User: The target is the bacterial sulfur carrier protein ThiS: MKVRINGREEIIDEEMTILSLLNSKGINPSMVVVEYNYEIPDKEKWDSILINGGDNIEIIKFIGGG

The starting antibody Fv, numbered sequentially along each chain, is: VH: QVQLVQSGAEVKKPGASVKLSCKASGYQPRFYEFHWVRQAPGQSLEWLGWIFVFLDVTQYSQKFQDRVTITRDTSARTSYMELSSLRSGDTAVYFCARKGFDPPRSYDEYWGKGTLVTVSS VL: DIQMTQSPDSLAVSLGERATINCKSSQSLYDDFLEENYLAWYQQKPGQPPKVLIYWGSTRASGVPDRFSASGSGTDFTLTISSLQAADVAVYYCHQSFEVPLTFGQGTKVEIK

In silico complex, binder last:
């Protein structure tokens, strides 16, 4: 499915959550803020929010890996 | 424009604590961090810790973990840094810096003028 | 902790000549996802706070003259001042933001010869 991540269109697998998306990119979840469709969900909801086609996702990494 | 105003100079005795403030004015990005960095006379810069204001997440240098606390007051656009159990080696200028991120991923960075903390017996 | 080592410790350069400062980190600062190096260069003049010159390895901060440039990736980084001016007399620091604790190099003092 097509989604927009950090201003670029990407094709990702079906049935991905916000958390599984971060893991698939090798991103440490404790070191980022995720804006999902112009809202910022609590981190504990990242594994329950399924990504849909056409979604807009901004991943903001405020410091490097940990 | 953007300005970081830090609290005034402090003179402390060994064993005391100091709490410094840093207030940002002007434009405020959607996401920002306050960093606290000190510089002893004639020395390099030393990072103490930071706070990501939006999520209230803090991390500290292991060297200072037991003595430093960084907090925020979002409505006042202010970060605080408290350093306890002061010793003469803590004499330094203490800077705050704000690192900001605005989608689509613009970056800004501003520093306060620093606060001199002198620890003397 | 990531150690940041600058060379030289001090540098004297004639006005209009090139100044080159090297910085080496004890581990890679390159983030595969963002495709950026988490390395910055700072200028600090006496009695002033540091001022960011370069972030993400090579991106010049707003308002920084184009005589300042930076290159490198991974563990080896270079700041270049292509034509030194009097206003460039300062101490320069490299700084990593890849991993806590964030660390600075020891600084390089640049003077006019």
């Amino acid at each position: 499915m097509k989604v927009r991540i950090n201003g670029r269109e990407e094709i990702i697998d079906e049935e991905m959550t916000i958390l599984s998306l971060l893991n698939s990119k090798g991103i440490n979840p404790s070191m980022v803020v995720v804006e999902y469709n112009y809202e910022i969900p609590d981190k504990e909801k990242w594994d329950s929010i399924l990504i849909n086609g056409g979604d807009n996702i901004e991943i903001i990494k405020f410091i490097g890996g940990g | 424009q953007v300005q970081l105003v830090q609290s005034g100079a402090e003179v402390k005795k060994p064993g005391a604590s100091v709490k410094l403030s840093c207030k940002a004015s002007g434009y405020q990005p959607r996401f920002y961090e306050f960093h606290w960095v000190r510089q002893a006379p004639g020395q390099s810069l030393e990072w103490l810790g930071w706070i990501f204001v939006f999520l209230d997440v803090t991390q500290y240098s292991q060297k200072f973990q037991d003595r430093v606390t960084i907090t925020r007051d979002t409505s006042a656009r202010t970060s605080y840094m408290e350093l306890s159990s002061l010793r003469s080696g803590d004499t330094a200028v203490y800077f705050c810096a704000r690192k900001g991120f605005d989608p689509p991923r613009s970056y800004d960075e501003y520093w306060g003028k620093g606060t001199l903390v002198t620890v003397s017996s | 902790d990531i150690q940041m080592t600058q060379s030289p410790d001090s540098l004297a350069v004639s006005l209009g000549e090139r100044a080159t400062i090297n910085c080496k980190s004890s581990q890679s600062l390159y983030d595969d996802f963002l495709e950026e190096n988490y390395l910055a260069w700072y200028q600090q003049k006496p009695g002033q706070p540091p001022k960011v010159l370069i972030y993400w390895g090579s991106t010049r901060a707003s308002g920084v003259p184009d005589r300042f440039s930076a290159s490198g990736s991974g563990t080896d980084f270079t700041l270049t001042i292509s034509s030194l001016q009097a206003a460039d007399v300062a101490v320069y620091y490299c700084h990593q933001s890849f991993e806590v604790p964030l660390t600075f190099g020891q600084g390089t003092k640049v003077e006019i010869k």

Reply: All structures and binding effects here are computed, so however believable, they remain unmeasured predictions.

User: What happens with VH Phe54 to Trp, VL Leu34 to Asp and VL Phe98 to Met? The old residues pack against target Ile40, pack against Lys61 and graze Gly65, respectively.

Reply: Predicted affinity holds level, so the starting design remains the template. The mutant's pose is uncertain, leaving its contacts unknown.

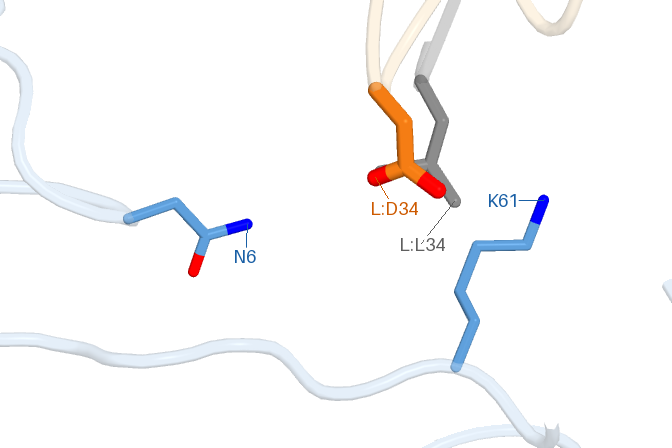
VL Leu34 to Asp near Asn6 and Lys61, with the old side chain gray, the new orange and target residues blue. Here and below, any dashes link polar atoms that lie close in one sampled model; a bond that most other predictions lack is treated as absent in the text.

User: And VH Pro104 to Ala? This CDR-H3 proline has no lasting target contact.

Reply: The replacement is predicted to be neutral. Alanine makes no stable contact either, which probably explains it.

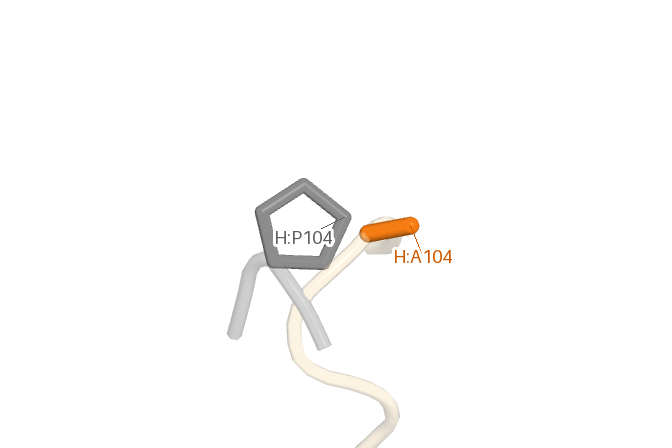
VH Pro104 to Ala, the old binder overlaid on the new pose, with no target residue close enough to draw.

User: What about VH Leu55 to Ile with VH Pro103 to Arg? The leucine rests on target Val33, while the proline makes no regular contact.

Reply: The pair is predicted to be tolerated, without gain. Its binding geometry is unresolved, and the template stays.

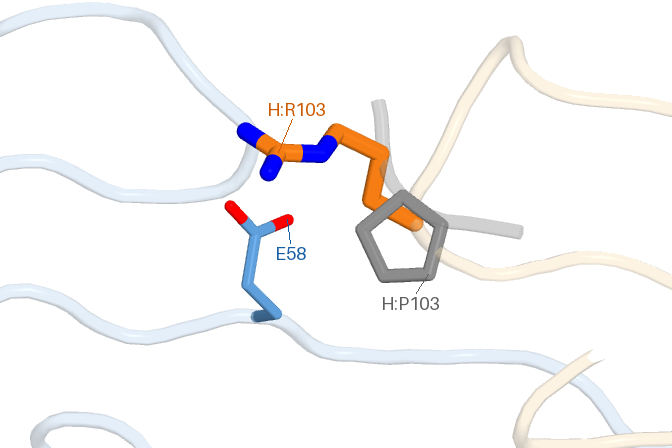
VH Pro103 to Arg, shown with target Glu58.

User: VL Tyr38 lies against target Lys61. How does Tyr38 to Met fare?

Reply: It ranks about level with the template. No dependable pose emerges, but the tyrosine ring seems dispensable here.

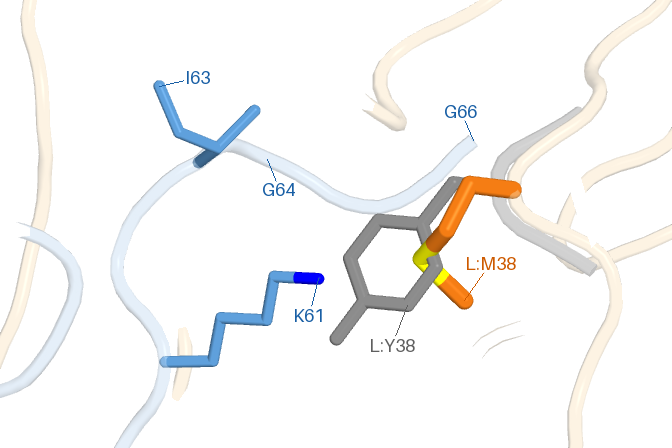
VL Tyr38 to Met, with target Lys61, Ile63, Gly64 and Gly66.

User: Next are VH Arg105 to His and VL Asp31 to Lys. The arginine brushes target Asn6 and Ile59; the aspartate forms a salt bridge with Lys61.

Reply: Predicted affinity falls, and both are dropped. The pose is unclear, but a lysine facing Lys61 would turn attraction into repulsion. The histidine may also contribute.

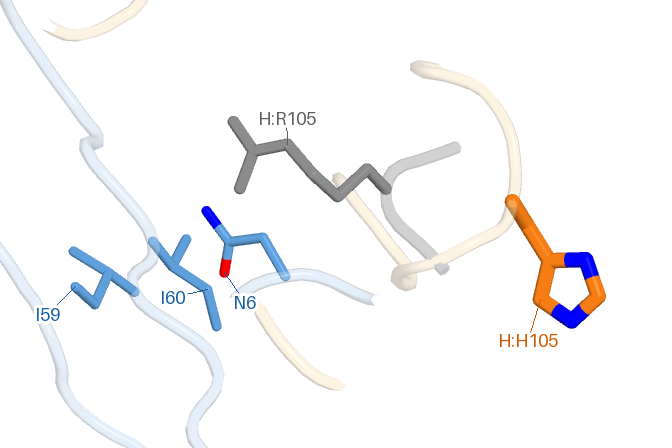
VH Arg105 to His, overlaid on the template's pose, with target Asn6, Ile59 and Ile60.

User: And VL Phe98 to Tyr, where the ring just reaches target Gly65?

Reply: The ranking hardly moves. Tyrosine holds no consistent contact, so its hydroxyl apparently adds nothing.

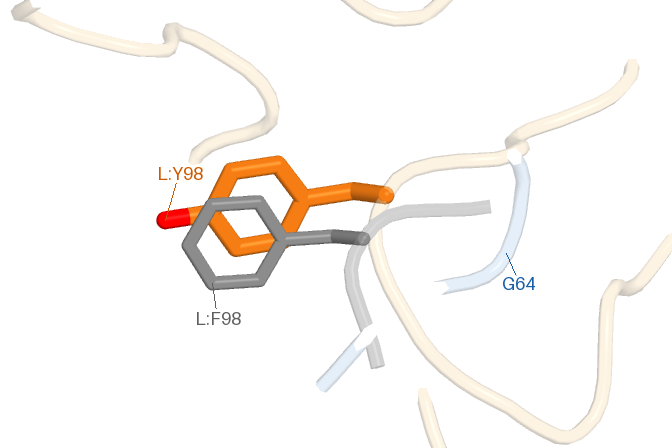
VL Phe98 to Tyr, beside target Gly64.

User: Consider VH Arg30 to Lys, VH Glu33 to Val and VL Ser97 to Thr. Arg30 pairs with target Glu35, Glu33 leans on Phe62, and Ser97 skims Ile63 and Gly64.

Reply: Together they are predicted to be neutral and are not kept. The contacts cannot be read reliably, though lysine preserves the charge suited to Glu35.

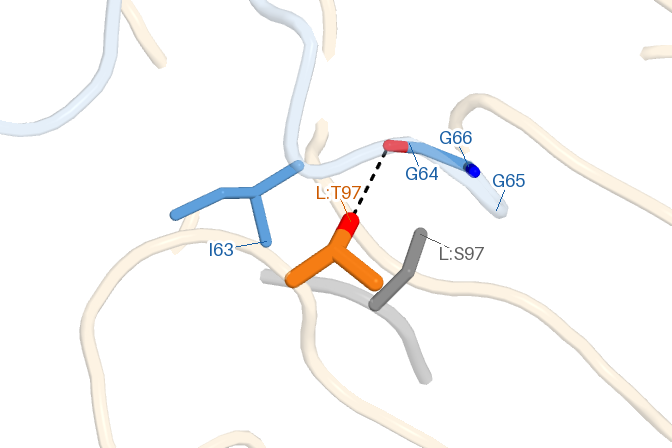
VL Ser97 to Thr, with target Ile63 through Gly66.

User: What of VH Arg30 to Gly, VL Leu34 to Ile and VL Tyr38 to Leu? Besides that Glu35 salt bridge, the old residues supply two side chains against target Lys61.

Reply: This mutant ranks lower, and its placement is uncertain. Glycine cannot form the salt bridge, a plausible cause, though altered packing around Lys61 could also matter.

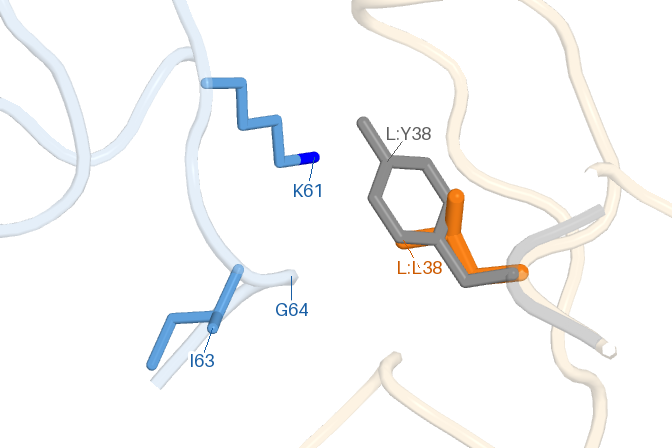
VL Tyr38 to Leu, overlaid on the template's pose, with target Lys61, Ile63 and Gly64.

User: Suppose VH Glu33 to Val, VL Tyr38 to Leu and VL Phe98 to Tyr come together, at the contacts with target Phe62, Lys61 and Gly65?

Reply: Predicted affinity is essentially unchanged, so the template stands. In a shifted pose, Val33 and Leu38 of the binder keep their predecessors' partners, Tyr98 grazes target Met31, and VH Phe31 gains Phe62. Similar packing probably gives a similar result.

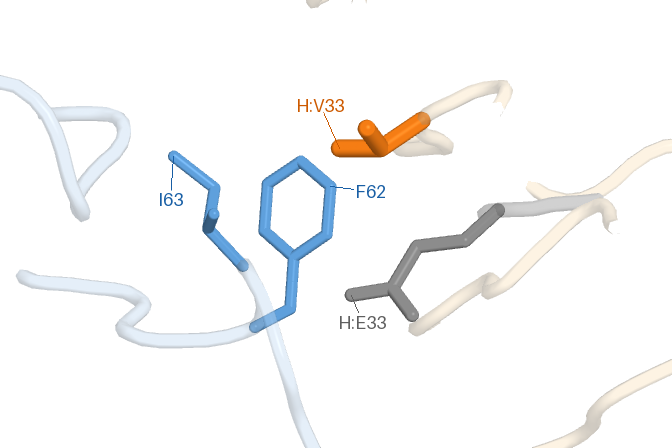
VH Glu33 to Val, with target Phe62 and Ile63.

User: How about VH Pro104 to Ala with VL Tyr38 to Trp? The proline has no firm contact, and the tyrosine sits on target Lys61.

Reply: Predicted affinity rises sharply, and this becomes the template. Trp38 covers target Lys61, Phe62, Ile63 and Gly64, while Ala104 still has no stable partner. The pose shifts, bringing VH Phe31 onto Phe62, VH Phe54 onto Val33 and VL Phe33 onto Asn6.

Since the alanine alone was neutral, tryptophan is the likely driver. Its broad ring appears to span a stretch that tyrosine, methionine and leucine cannot.

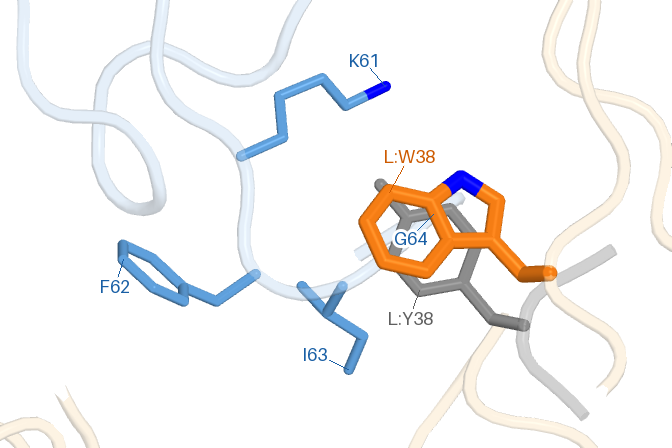
VL Tyr38 to Trp, with target Lys61 through Gly64.

User: On this template, what does VH Leu55 to Ile do at its contact with target Val33?

Reply: It is predicted to be strongly deleterious, with no trustworthy pose. The same replacement was tolerated alongside Arg103 in the starting design, so context matters. Perhaps the shifted interface has less room for isoleucine's branch near the backbone.

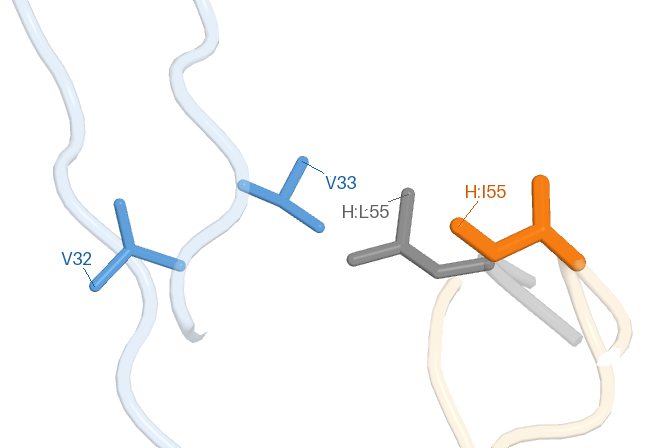
VH Leu55 to Ile, overlaid on the template's pose, with target Val32 and Val33.

User: And VL Phe98 to Val? Phe98 now packs against target Gly64 and Gly65, with backbone hydrogen bonds to both.

Reply: The mutant ranks far lower, and its geometry is unsettled. Valine may be too short to cover the exposed glycine backbone. Methionine and tyrosine were tolerated earlier, but they are longer, and this position was then scarcely engaged.

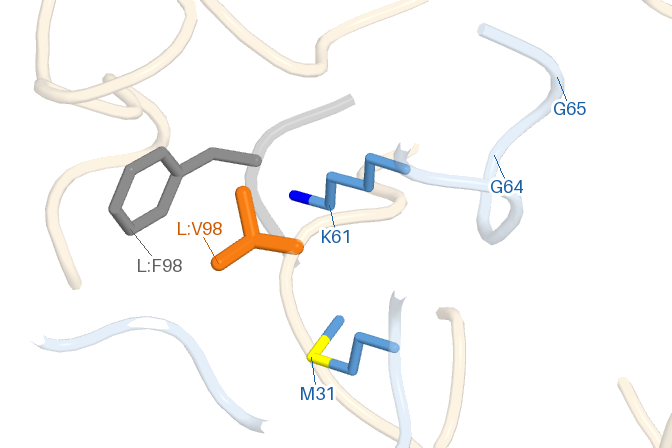
VL Phe98 to Val, with target Met31, Lys61, Gly64 and Gly65.

User: What about VH Pro103 to Arg alone? The proline now lightly touches target Ile60.

Reply: It is predicted to be beneficial and joins the template. Arg103 only brushes Glu58 and Ile60, but neighboring VH Ala104 gains packing on Asn6 and a backbone hydrogen bond to Glu58. VH Glu33 loses its packing on Phe62, and VL Phe33 on Asn6.

Removing proline may let the loop settle, with a positive charge near Glu58. The earlier neutral mutant with this arginine also carried Ile55 and lacked Ala104 and Trp38.

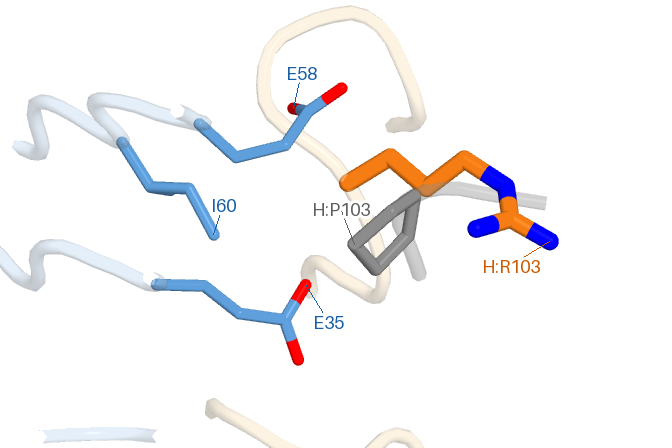
VH Pro103 to Arg, with target Glu35, Glu58 and Ile60.

User: Then VH Glu33 to Ala, VH Asp102 to Glu and VL Ser97 to His? The first two graze target Phe62 and Ile60, respectively, and Ser97 bonds backbone to backbone with Gly64.

Reply: Predicted affinity rises, and all three enter the template. His97 keeps the Gly64 bond and adds a hydrogen bond to the Phe62 backbone. Ala33 has no persistent contact, and Glu102 still just reaches Ile60. VH Arg103 now forms a salt bridge with Glu58, against which it and Ala104 pack, while VH Trp50 leaves Phe62. The new polar contacts may explain the gain, but no single replacement can be credited.

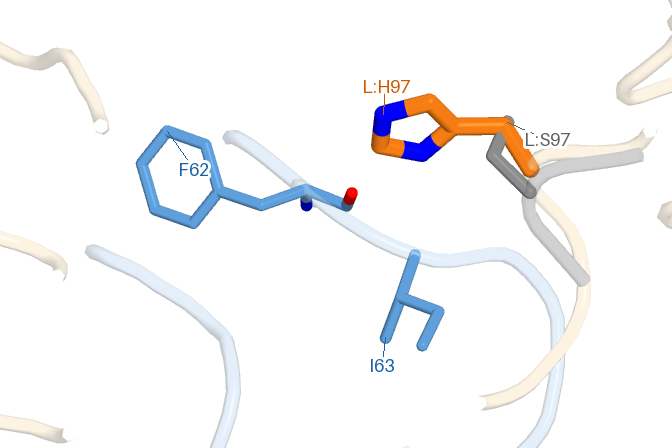
VL Ser97 to His, with target Phe62 and Ile63.

User: What follows from VH Phe54 to Gly and VL Asp31 to Ser? The ring covers target Val33 and Ile40, and the aspartate pairs with Lys61.

Reply: The combination is predicted to be severely damaging and is discarded. The pose is indeterminate, but losing either a hydrophobic contact or a salt bridge could be responsible.

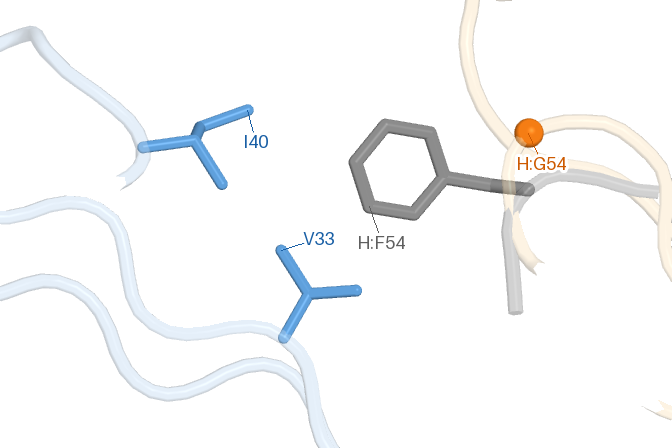
VH Phe54 to Gly, overlaid on the template's pose, with target Val33 and Ile40.

User: Which design is best overall, and what does this target want?

Reply: The best carries VH Ala33, Glu102, Arg103 and Ala104 with VL Trp38 and His97. It ranks far above the start, with a confidently predicted interface: VH: QVQLVQSGAEVKKPGASVKLSCKASGYQPRFYAFHWVRQAPGQSLEWLGWIFVFLDVTQYSQKFQDRVTITRDTSARTSYMELSSLRSGDTAVYFCARKGFERARSYDEYWGKGTLVTVSS VL: DIQMTQSPDSLAVSLGERATINCKSSQSLYDDFLEENWLAWYQQKPGQPPKVLIYWGSTRASGVPDRFSASGSGTDFTLTISSLQAADVAVYYCHQHFEVPLTFGQGTKVEIK

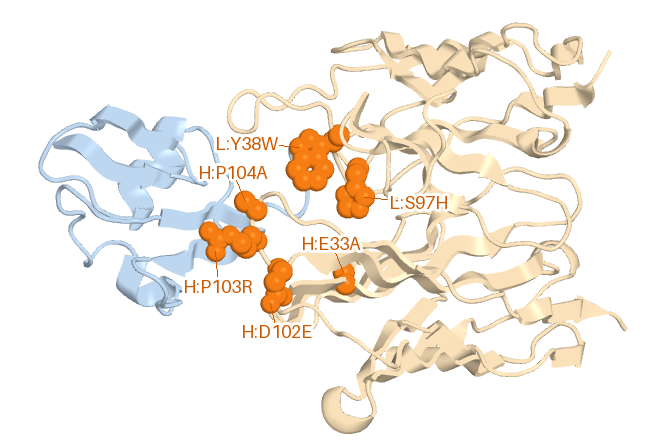
The final complex, target pale blue and binder pale orange, with changed side chains as orange spheres.

The predictions favor broad rings along the target's C-terminal stretch: tryptophan at VL 38 over Lys61 to Gly64 and phenylalanine at VL 98 over Gly64 and Gly65, with VL His97 bonding to the backbone.

They also favor hydrophobic cover, from VH Phe31, Trp50, Phe52, Phe54, Leu55 and Phe101 over target Met31, Val33, Ile40, Ile60, Phe62 and Ile63, and from VL Phe33 around Ile27 and Ile59. Complementary charges complete the interface: VH Arg30 with Glu35, VH Arg103 with Glu58, VL Asp31 with Lys61 and VL Glu35 with Arg8.

In this pose, they argue against isoleucine at VH 55 and valine at VL 98. Less certainly, since these came in combinations, they disfavor glycine at VH 30 or 54 and losing the negative charge at VL 31.